The surface this nanobody covers is mostly helical, with a hydrophobic patch bordered by acidic side chains and a pair of arginines. It belongs to an ATP-hydrolyzing DNA topoisomerase from Actinomycetota, possibly just one domain of it.

Target sequence: MTDDVRRAKDRLLHNLRLQEHVFAGVAAALPRWLEVCGAVAESEDRADAVARVGALLDLDAEQATAVLDLQVRRFSRGERADIDEQLAELRQQIDAVDLGV

Starting nanobody: QVQLQESGGGLVQAGDSLRLSCAASGRTYVIGAVGWFRQAPGKEREFVAGIRWVGTKTHYADFVKGRFTISRDNVKNTVYLQMNSLKPEDTAVYYCAAGMFFPTVSRPEGLDYWGQGTQVTVSS

Co-folded model of the target and the binder:
Amino acid sequence: MTDDVRRAKDRLLHNLRLQEHVFAGVAAALPRWLEVCGAVAESEDRADAVARVGALLDLDAEQATAVLDLQVRRFSRGERADIDEQLAELRQQIDAVDLGV
Amino acid sequence: QVQLQESGGGLVQAGDSLRLSCAASGRTYVIGAVGWFRQAPGKEREFVAGIRWVGTKTHYADFVKGRFTISRDNVKNTVYLQMNSLKPEDTAVYYCAAGMFFPTVSRPEGLDYWGQGTQVTVSS
Repeated sequence: MTDDVRRAKDRLLHNLRLQEHVFAGVAAALPRWLEVCGAVAESEDRADAVARVGALLDLDAEQATAVLDLQVRRFSRGERADIDEQLAELRQQIDAVDLGV
Repeated sequence: QVQLQESGGGLVQAGDSLRLSCAASGRTYVIGAVGWFRQAPGKEREFVAGIRWVGTKTHYADFVKGRFTISRDNVKNTVYLQMNSLKPEDTAVYYCAAGMFFPTVSRPEGLDYWGQGTQVTVSS
């Protein structure tokens, strides 16, 4: 494997893992949207809401921010299924790149 | 945080082809899907085609009827709309838009990021 090919693979994996990480956080939040709304309702401002959602769901700030940017309609079962499908695609692609296929 | 830039529009004759590009930059890891929309003067913005950012899922509006193909280049963070057999009624400003969720025909407001648009004009 040449250095150029290795660097391209590493960049692709990095981007895929970032995407998977953020989407995994959203996937964790969707079935628990009532808890998320409760945490936000208790917060003083956006920064506090990010911290509270992060603590609730064991998410970092990037994941929690993505959760806060969700529209309420996204908590439906159909929208949840869309995120789950996207996660499966991301994980499959990560495995494919990681294995060299 | 995500920037989208369309290109490839122009003036062509009926029956011609054009390829539109939508280059994404910034926090592209929050993008789940990209859609193309169009708006003719005095008309509402309408969905044209959508593609999953990672994966194979696509969807086309019924009026496309196989004339347009949406595709993606993951290396360039760019989505394309290949438009063949263009008709005068395809004349519009074409916008790319991106969001976390896959776009639906009825939900343009669900996409978080929008480009500035590129004009496509098809003369008879």

All structures and changes in binding described here are computed, not measured. Numbering runs sequentially along each chain, without an antibody scheme.

Initially, the binder's CDR1 loop lies by target Leu18, Val22 and Glu62, CDR2 by Glu85 and Leu90, and CDR3 by Phe23, Arg74 and Ile83. Each round mutates the parent sequence, the best design so far, and is compared with it.

Round 1. In which direction does P103H + G110N shift affinity for the target?

Prediction: Upward; affinity likely rises. In CDR3, Pro103 has no steady contact, whereas histidine rests against target Gly78, Glu79 and Asp82, hydrogen-bonding to Glu79 and, through its backbone, Asp82. Proline lacks a backbone NH, so replacing it may suit this acidic surface. Asn110 keeps glycine's backbone bond to target Arg74 and adds a hydrogen bond to Arg73. Although binder Arg107 loses its salt bridge to Glu79, both mutations carry forward.

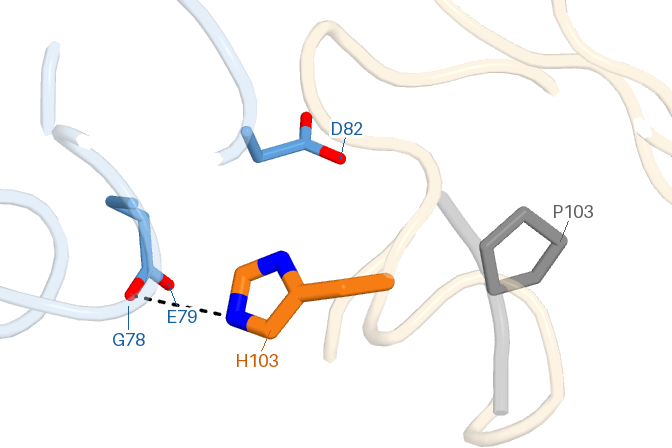
P103H near target Gly78, Glu79 and Asp82, with the old binder laid onto the new pose, the old side chain gray, the new one orange and target residues blue. In every panel, a dashed line is a polar contact in that particular model; the discussion ignores those that don't recur across predictions.

Round 2. Should you worry that R52N + W53K + V105A might wreck binding?

Prediction: No, it should enhance it. In CDR2, Asn52 trades arginine's salt bridges with target Asp82 and Glu85 for a hydrogen bond to Glu89. Lys53 hydrogen-bonds to target Gln19, which tryptophan only grazes. Binder Lys57 gains a salt bridge to Glu89, and His103 switches from target Glu79 to Glu85. Position 105 makes no steady contact either way, so the rearranged polar network is the likelier cause. All three mutations join the parent sequence.

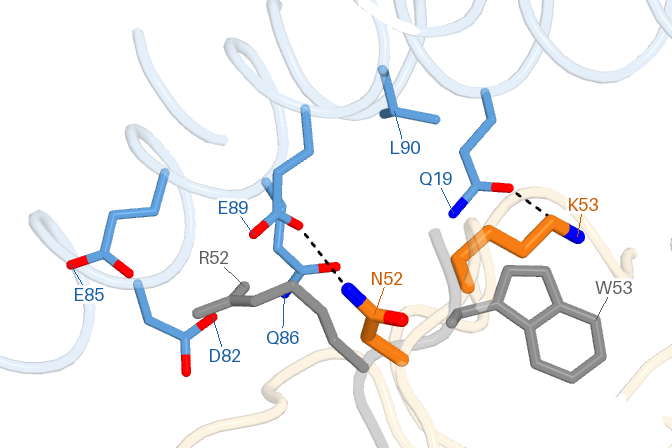
R52N + W53K near target Gln19, Asp82, Glu85 and Glu89.

Round 3. How would you rate F101W + N110W as a change to binding?

Prediction: Very harmful, most likely. The parent's Phe101 nestles among target Leu70, Arg74, Glu79, Asp82 and Ile83, while Asn110 bonds to Arg73. Tryptophan may be too bulky at either site, but the variant cannot be placed reliably, so its contacts are unknown.

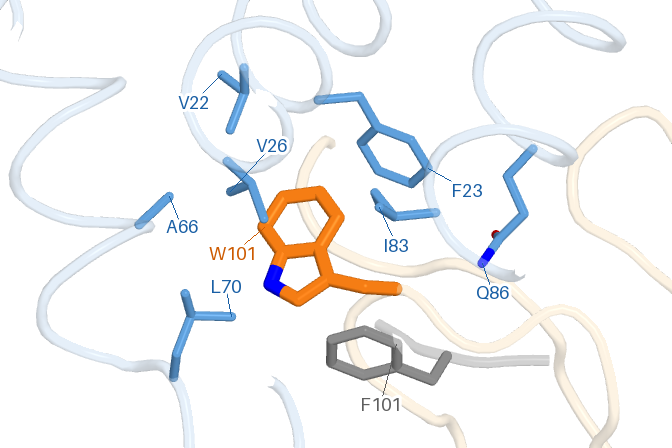
F101W near target Phe23, Val26, Leu70 and Ile83.

Round 4. Does R27K + G32T + F101L weaken or strengthen the binder's grip?

Prediction: It should weaken it greatly, and no dependable pose emerges. In the parent, Arg27 forms salt bridges with target Glu62 and Asp69, and Gly32 lies close to Gln19, Phe23 and Gln86. Lysine keeps the charge but might bridge less well, threonine could crowd the surface, and leucine removes Phe101's ring. Any of these could be responsible.

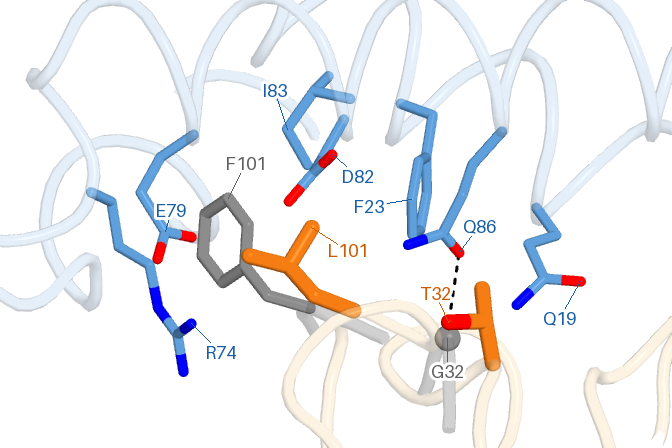
F101L + G32T near target Gln19, Phe23, Ile83 and Gln86.

Round 5. Which way does K53Y + M100D move affinity?

Prediction: Downward; affinity likely drops sharply. Binder Met100 normally covers target Phe23, Val26 and Ile83, and burying a charged aspartate there would probably be costly. Tyrosine also replaces the lysine that bonds to target Gln19. With no trustworthy pose, the two effects cannot be separated.

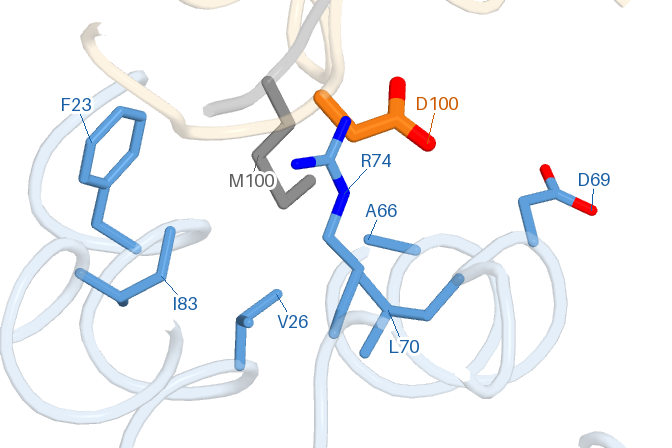
M100D near target Phe23, Val26, Leu70 and Ile83.

Round 6. Is there reason to fear for binding with K53W + H103S?

Prediction: Yes, binding is expected to worsen greatly. Trp53 still touches target Gln19 but lacks lysine's hydrogen bond. Ser103 keeps the backbone bond to target Asp82 and adds another hydrogen bond there, yet loses histidine's link to Glu85. The lost polar contacts may matter more than the new one.

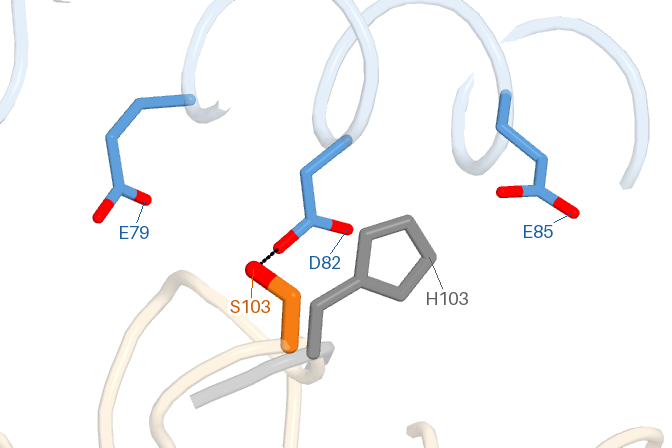
H103S near target Glu79, Asp82 and Glu85.

Round 7. How does G32I + D112L rate for binding?

Prediction: Strongly harmful, most likely, with the binder's placement left uncertain. Binder Asp112 only brushes target Gln71, and Gly32 makes similarly faint contact. Faint contact need not mean spare room, however: isoleucine may not fit where glycine does, or may distort CDR1.

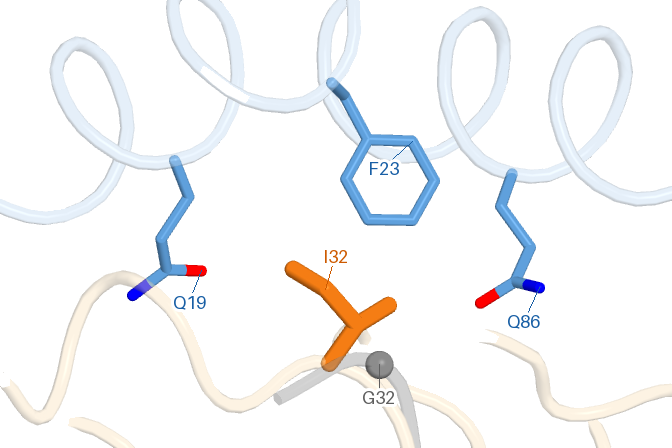
G32I near target Gln19, Phe23 and Gln86.

Round 8. Does V30I + K57E + F101L tighten or loosen the grip?

Prediction: It likely loosens it greatly, and the model finds no convincing pose. Binder Lys57 pairs with target Glu85 and Glu89, so glutamate there probably turns attraction into repulsion. Phe101 again loses its ring, while Val30 only skims target Phe23 in the parent. No single mutation can be blamed.

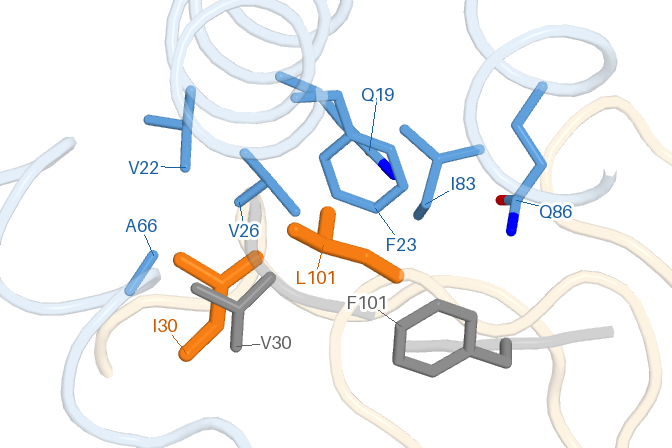
F101L + V30I near target Val22, Phe23 and Ile83, with the variant laid onto the earlier design's pose.

Round 9. In which direction does Y29S + E109L push affinity?

Prediction: Downward; affinity likely falls a long way. Binder Tyr29 lies across target Leu18, Gln19 and Val22 and hydrogen-bonds to Glu62, and serine is probably too short to do both. Glu109 bonds to target Arg73 through its backbone, which leucine could in principle preserve, but the new pose is too uncertain to tell.

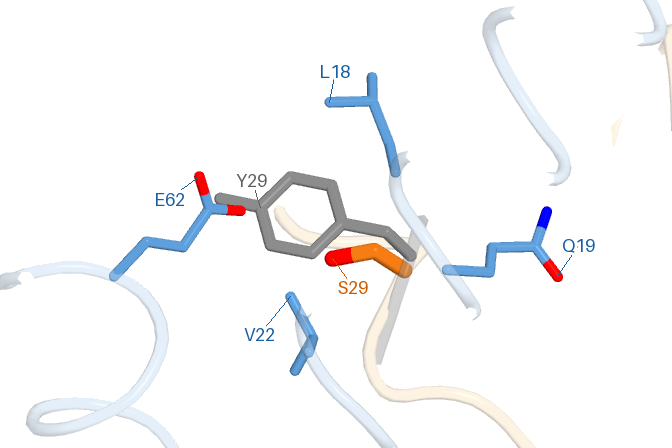
Y29S near target Leu18, Gln19, Val22 and Glu62.

Round 10. Should G32R + F101Y make you worry about binding?

Prediction: Yes, binding should become far worse, and no reliable pose is found. Arginine puts a long, charged chain where Gly32 approaches target Gln19 and Phe23. Tyrosine keeps the ring at position 101 but adds a hydroxyl, which may be poorly accommodated near target Leu70 and Ile83.

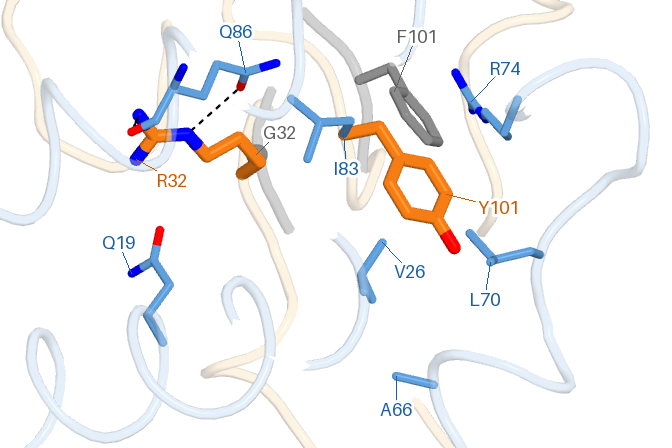
F101Y + G32R near target Gln19, Leu70, Ile83 and Gln86.

Round 11. What rating would you give V30I + H103K?

Prediction: Beneficial, most likely. Lys103 retains histidine's contacts with target Asp82 and replaces the hydrogen bond to Glu85 with a salt bridge, a plausible gain on this acidic helix. Ile30 lightly touches target Val22 as well as Phe23, and binder Thr28 and Lys53 gain hydrogen bonds to target Asn15. Both mutations enter the parent sequence, which suggests that V30I is not the main problem in round 8.

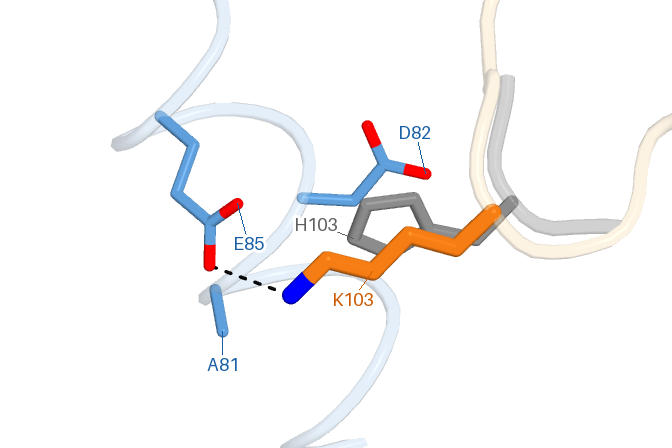
H103K near target Ala81, Asp82 and Glu85.

Round 12. Is the grip weaker or stronger with F101W + N110T?

Prediction: Far weaker, with no credible placement on the target. Threonine may be unable to reproduce Asn110's hydrogen bond to target Arg73. Still, Trp101 now fares badly with both a large and a small residue at 110, casting suspicion on its fit beside target Leu70 and Ile83.

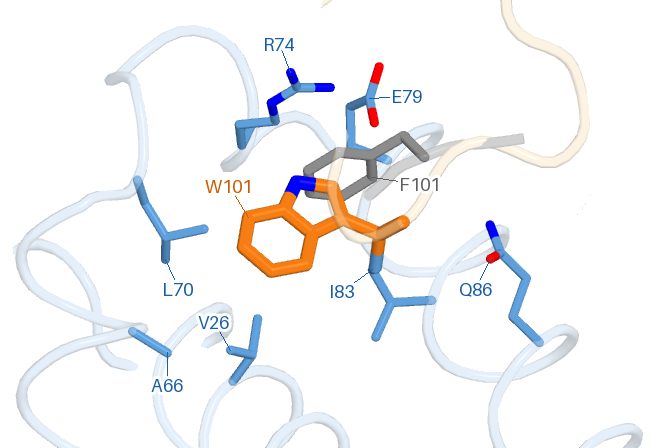
F101W near target Val26, Leu70, Arg74 and Ile83.

Round 13. Which way does affinity go with I30L + F101M?

Prediction: Downward; a large drop is likely. The pose shifts, and Met101 meets target Val22, Phe23 and Val26, keeping Ile83 but leaving Leu70 and Glu79. Leu30, like isoleucine, makes only slight contact. Binder Val75 reaches target Leu12, but Thr28 and Lys53 lose their bonds to Asn15, and Ile31 its backbone bond to Gln19. The new packing apparently does not compensate.

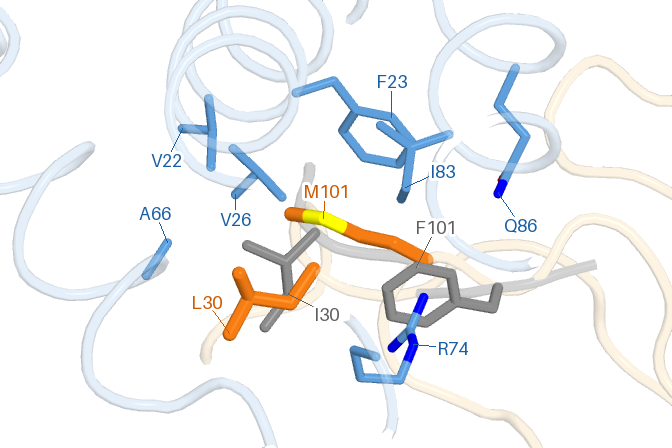
F101M + I30L near target Val22, Phe23, Val26 and Ile83.

Round 14. Need you be concerned about binding with Y29W + I30V + N110V?

Prediction: Yes, it is expected to suffer badly. Trp29 keeps tyrosine's contacts with target Leu18, Val22 and Glu62 but loses Gln19, and Val30 remains marginal. Val110 leans on target Arg73 without asparagine's hydrogen bond. The bonds to target Asn15 also vanish, so several small losses may add up.

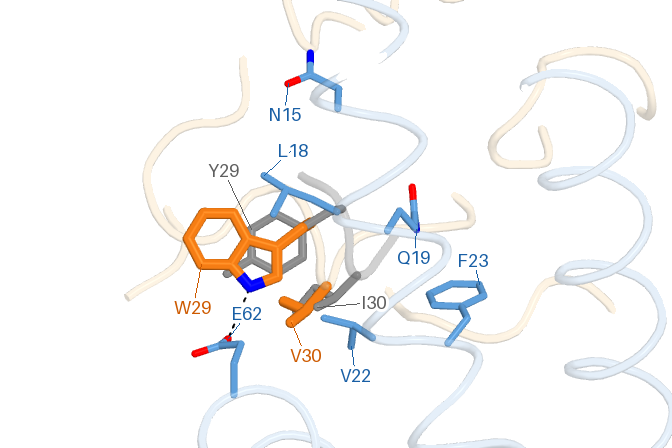
Y29W + I30V near target Asn15, Leu18, Val22 and Glu62.

Round 15. How would you judge V54L + F102Y + K103R for binding?

Prediction: Very harmful, most likely. In a shifted pose, Leu54 keeps target Gln93 but loses valine's contacts with Glu89 and Leu90. Tyr102 engages target Arg73 and Arg74, and Arg103 forms salt bridges with Glu85 and Glu89, yet both positions lose their backbone bonds to Asp82. The bonds to target Asn15 disappear too, as does binder Asn52's to Glu89. Extra charge pairing seems unable to offset the displacement.

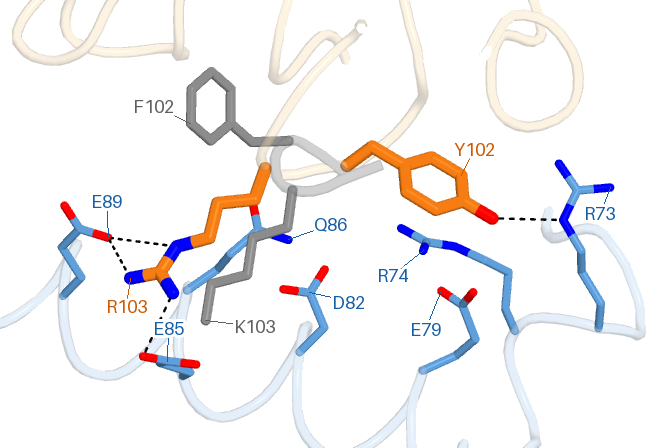
K103R + F102Y near target Arg73, Asp82, Glu85 and Glu89, with the old binder laid onto the new pose.

Round 16. Does Y29I + F102L strengthen or weaken the hold on the target?

Prediction: It should weaken it greatly. Ile29 still covers target Leu18, Gln19 and Val22 but has no hydroxyl for Glu62. Leu102 rests on target Arg74 and lacks Phe102's backbone bond to Asp82. The bonds to target Asn15 and binder Ile31's bond to Gln19 also go, suggesting that hydrophobic contact alone is insufficient here.

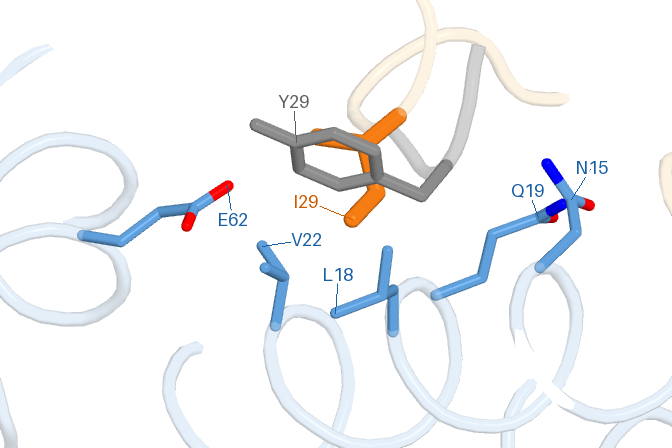
Y29I near target Leu18, Gln19, Val22 and Glu62.

The best design is the one from round 11. It differs from the start by V30I + R52N + W53K + P103K + V105A + G110N and is predicted to bind far better.

Final sequence: QVQLQESGGGLVQAGDSLRLSCAASGRTYIIGAVGWFRQAPGKEREFVAGINKVGTKTHYADFVKGRFTISRDNVKNTVYLQMNSLKPEDTAVYYCAAGMFFKTASRPENLDYWGQGTQVTVSS

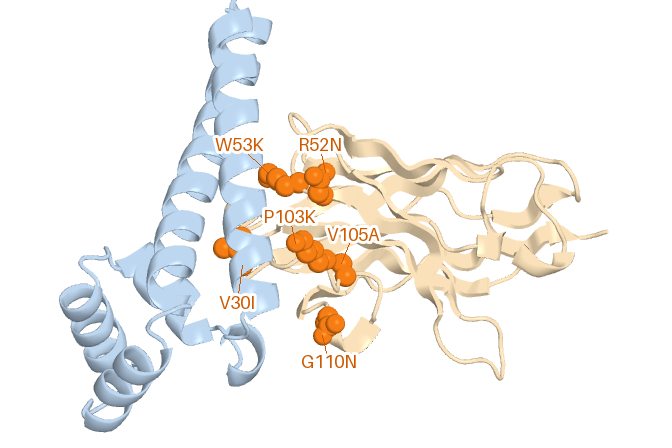
The whole final complex, with the target pale blue, the binder pale orange and side chains that differ from the start as orange spheres.

For this target, the predictions favor a hydrophobic center in CDR3: Met100 against target Phe23, Val26 and Ile83, and Phe101 beside Leu70 and Arg74. In CDR1 they favor Tyr29, which offers a ring to target Leu18 and Val22 and a hydrogen bond to Glu62.

Around that center, they favor positive charges facing the target's acids: Arg27 toward Glu62 and Asp69, Lys57 toward Glu85 and Glu89, and Lys103 toward Glu85. Hydrogen bonds complete the rim, from binder Asn52 to Glu89, Lys53 to Asn15 and Gln19, Thr28 to Asn15, Asn110 to Arg73, and the backbone at 102 and 103 to Asp82.

Because no mutation is tested alone, advice on individual positions remains an inference. With that limit, the predictions argue against replacing binder Phe101 or Tyr29 even with similar residues, enlarging Gly32, putting acids at 57 or 100, or gaining contacts at the expense of the bonds to target Asn15 and Asp82.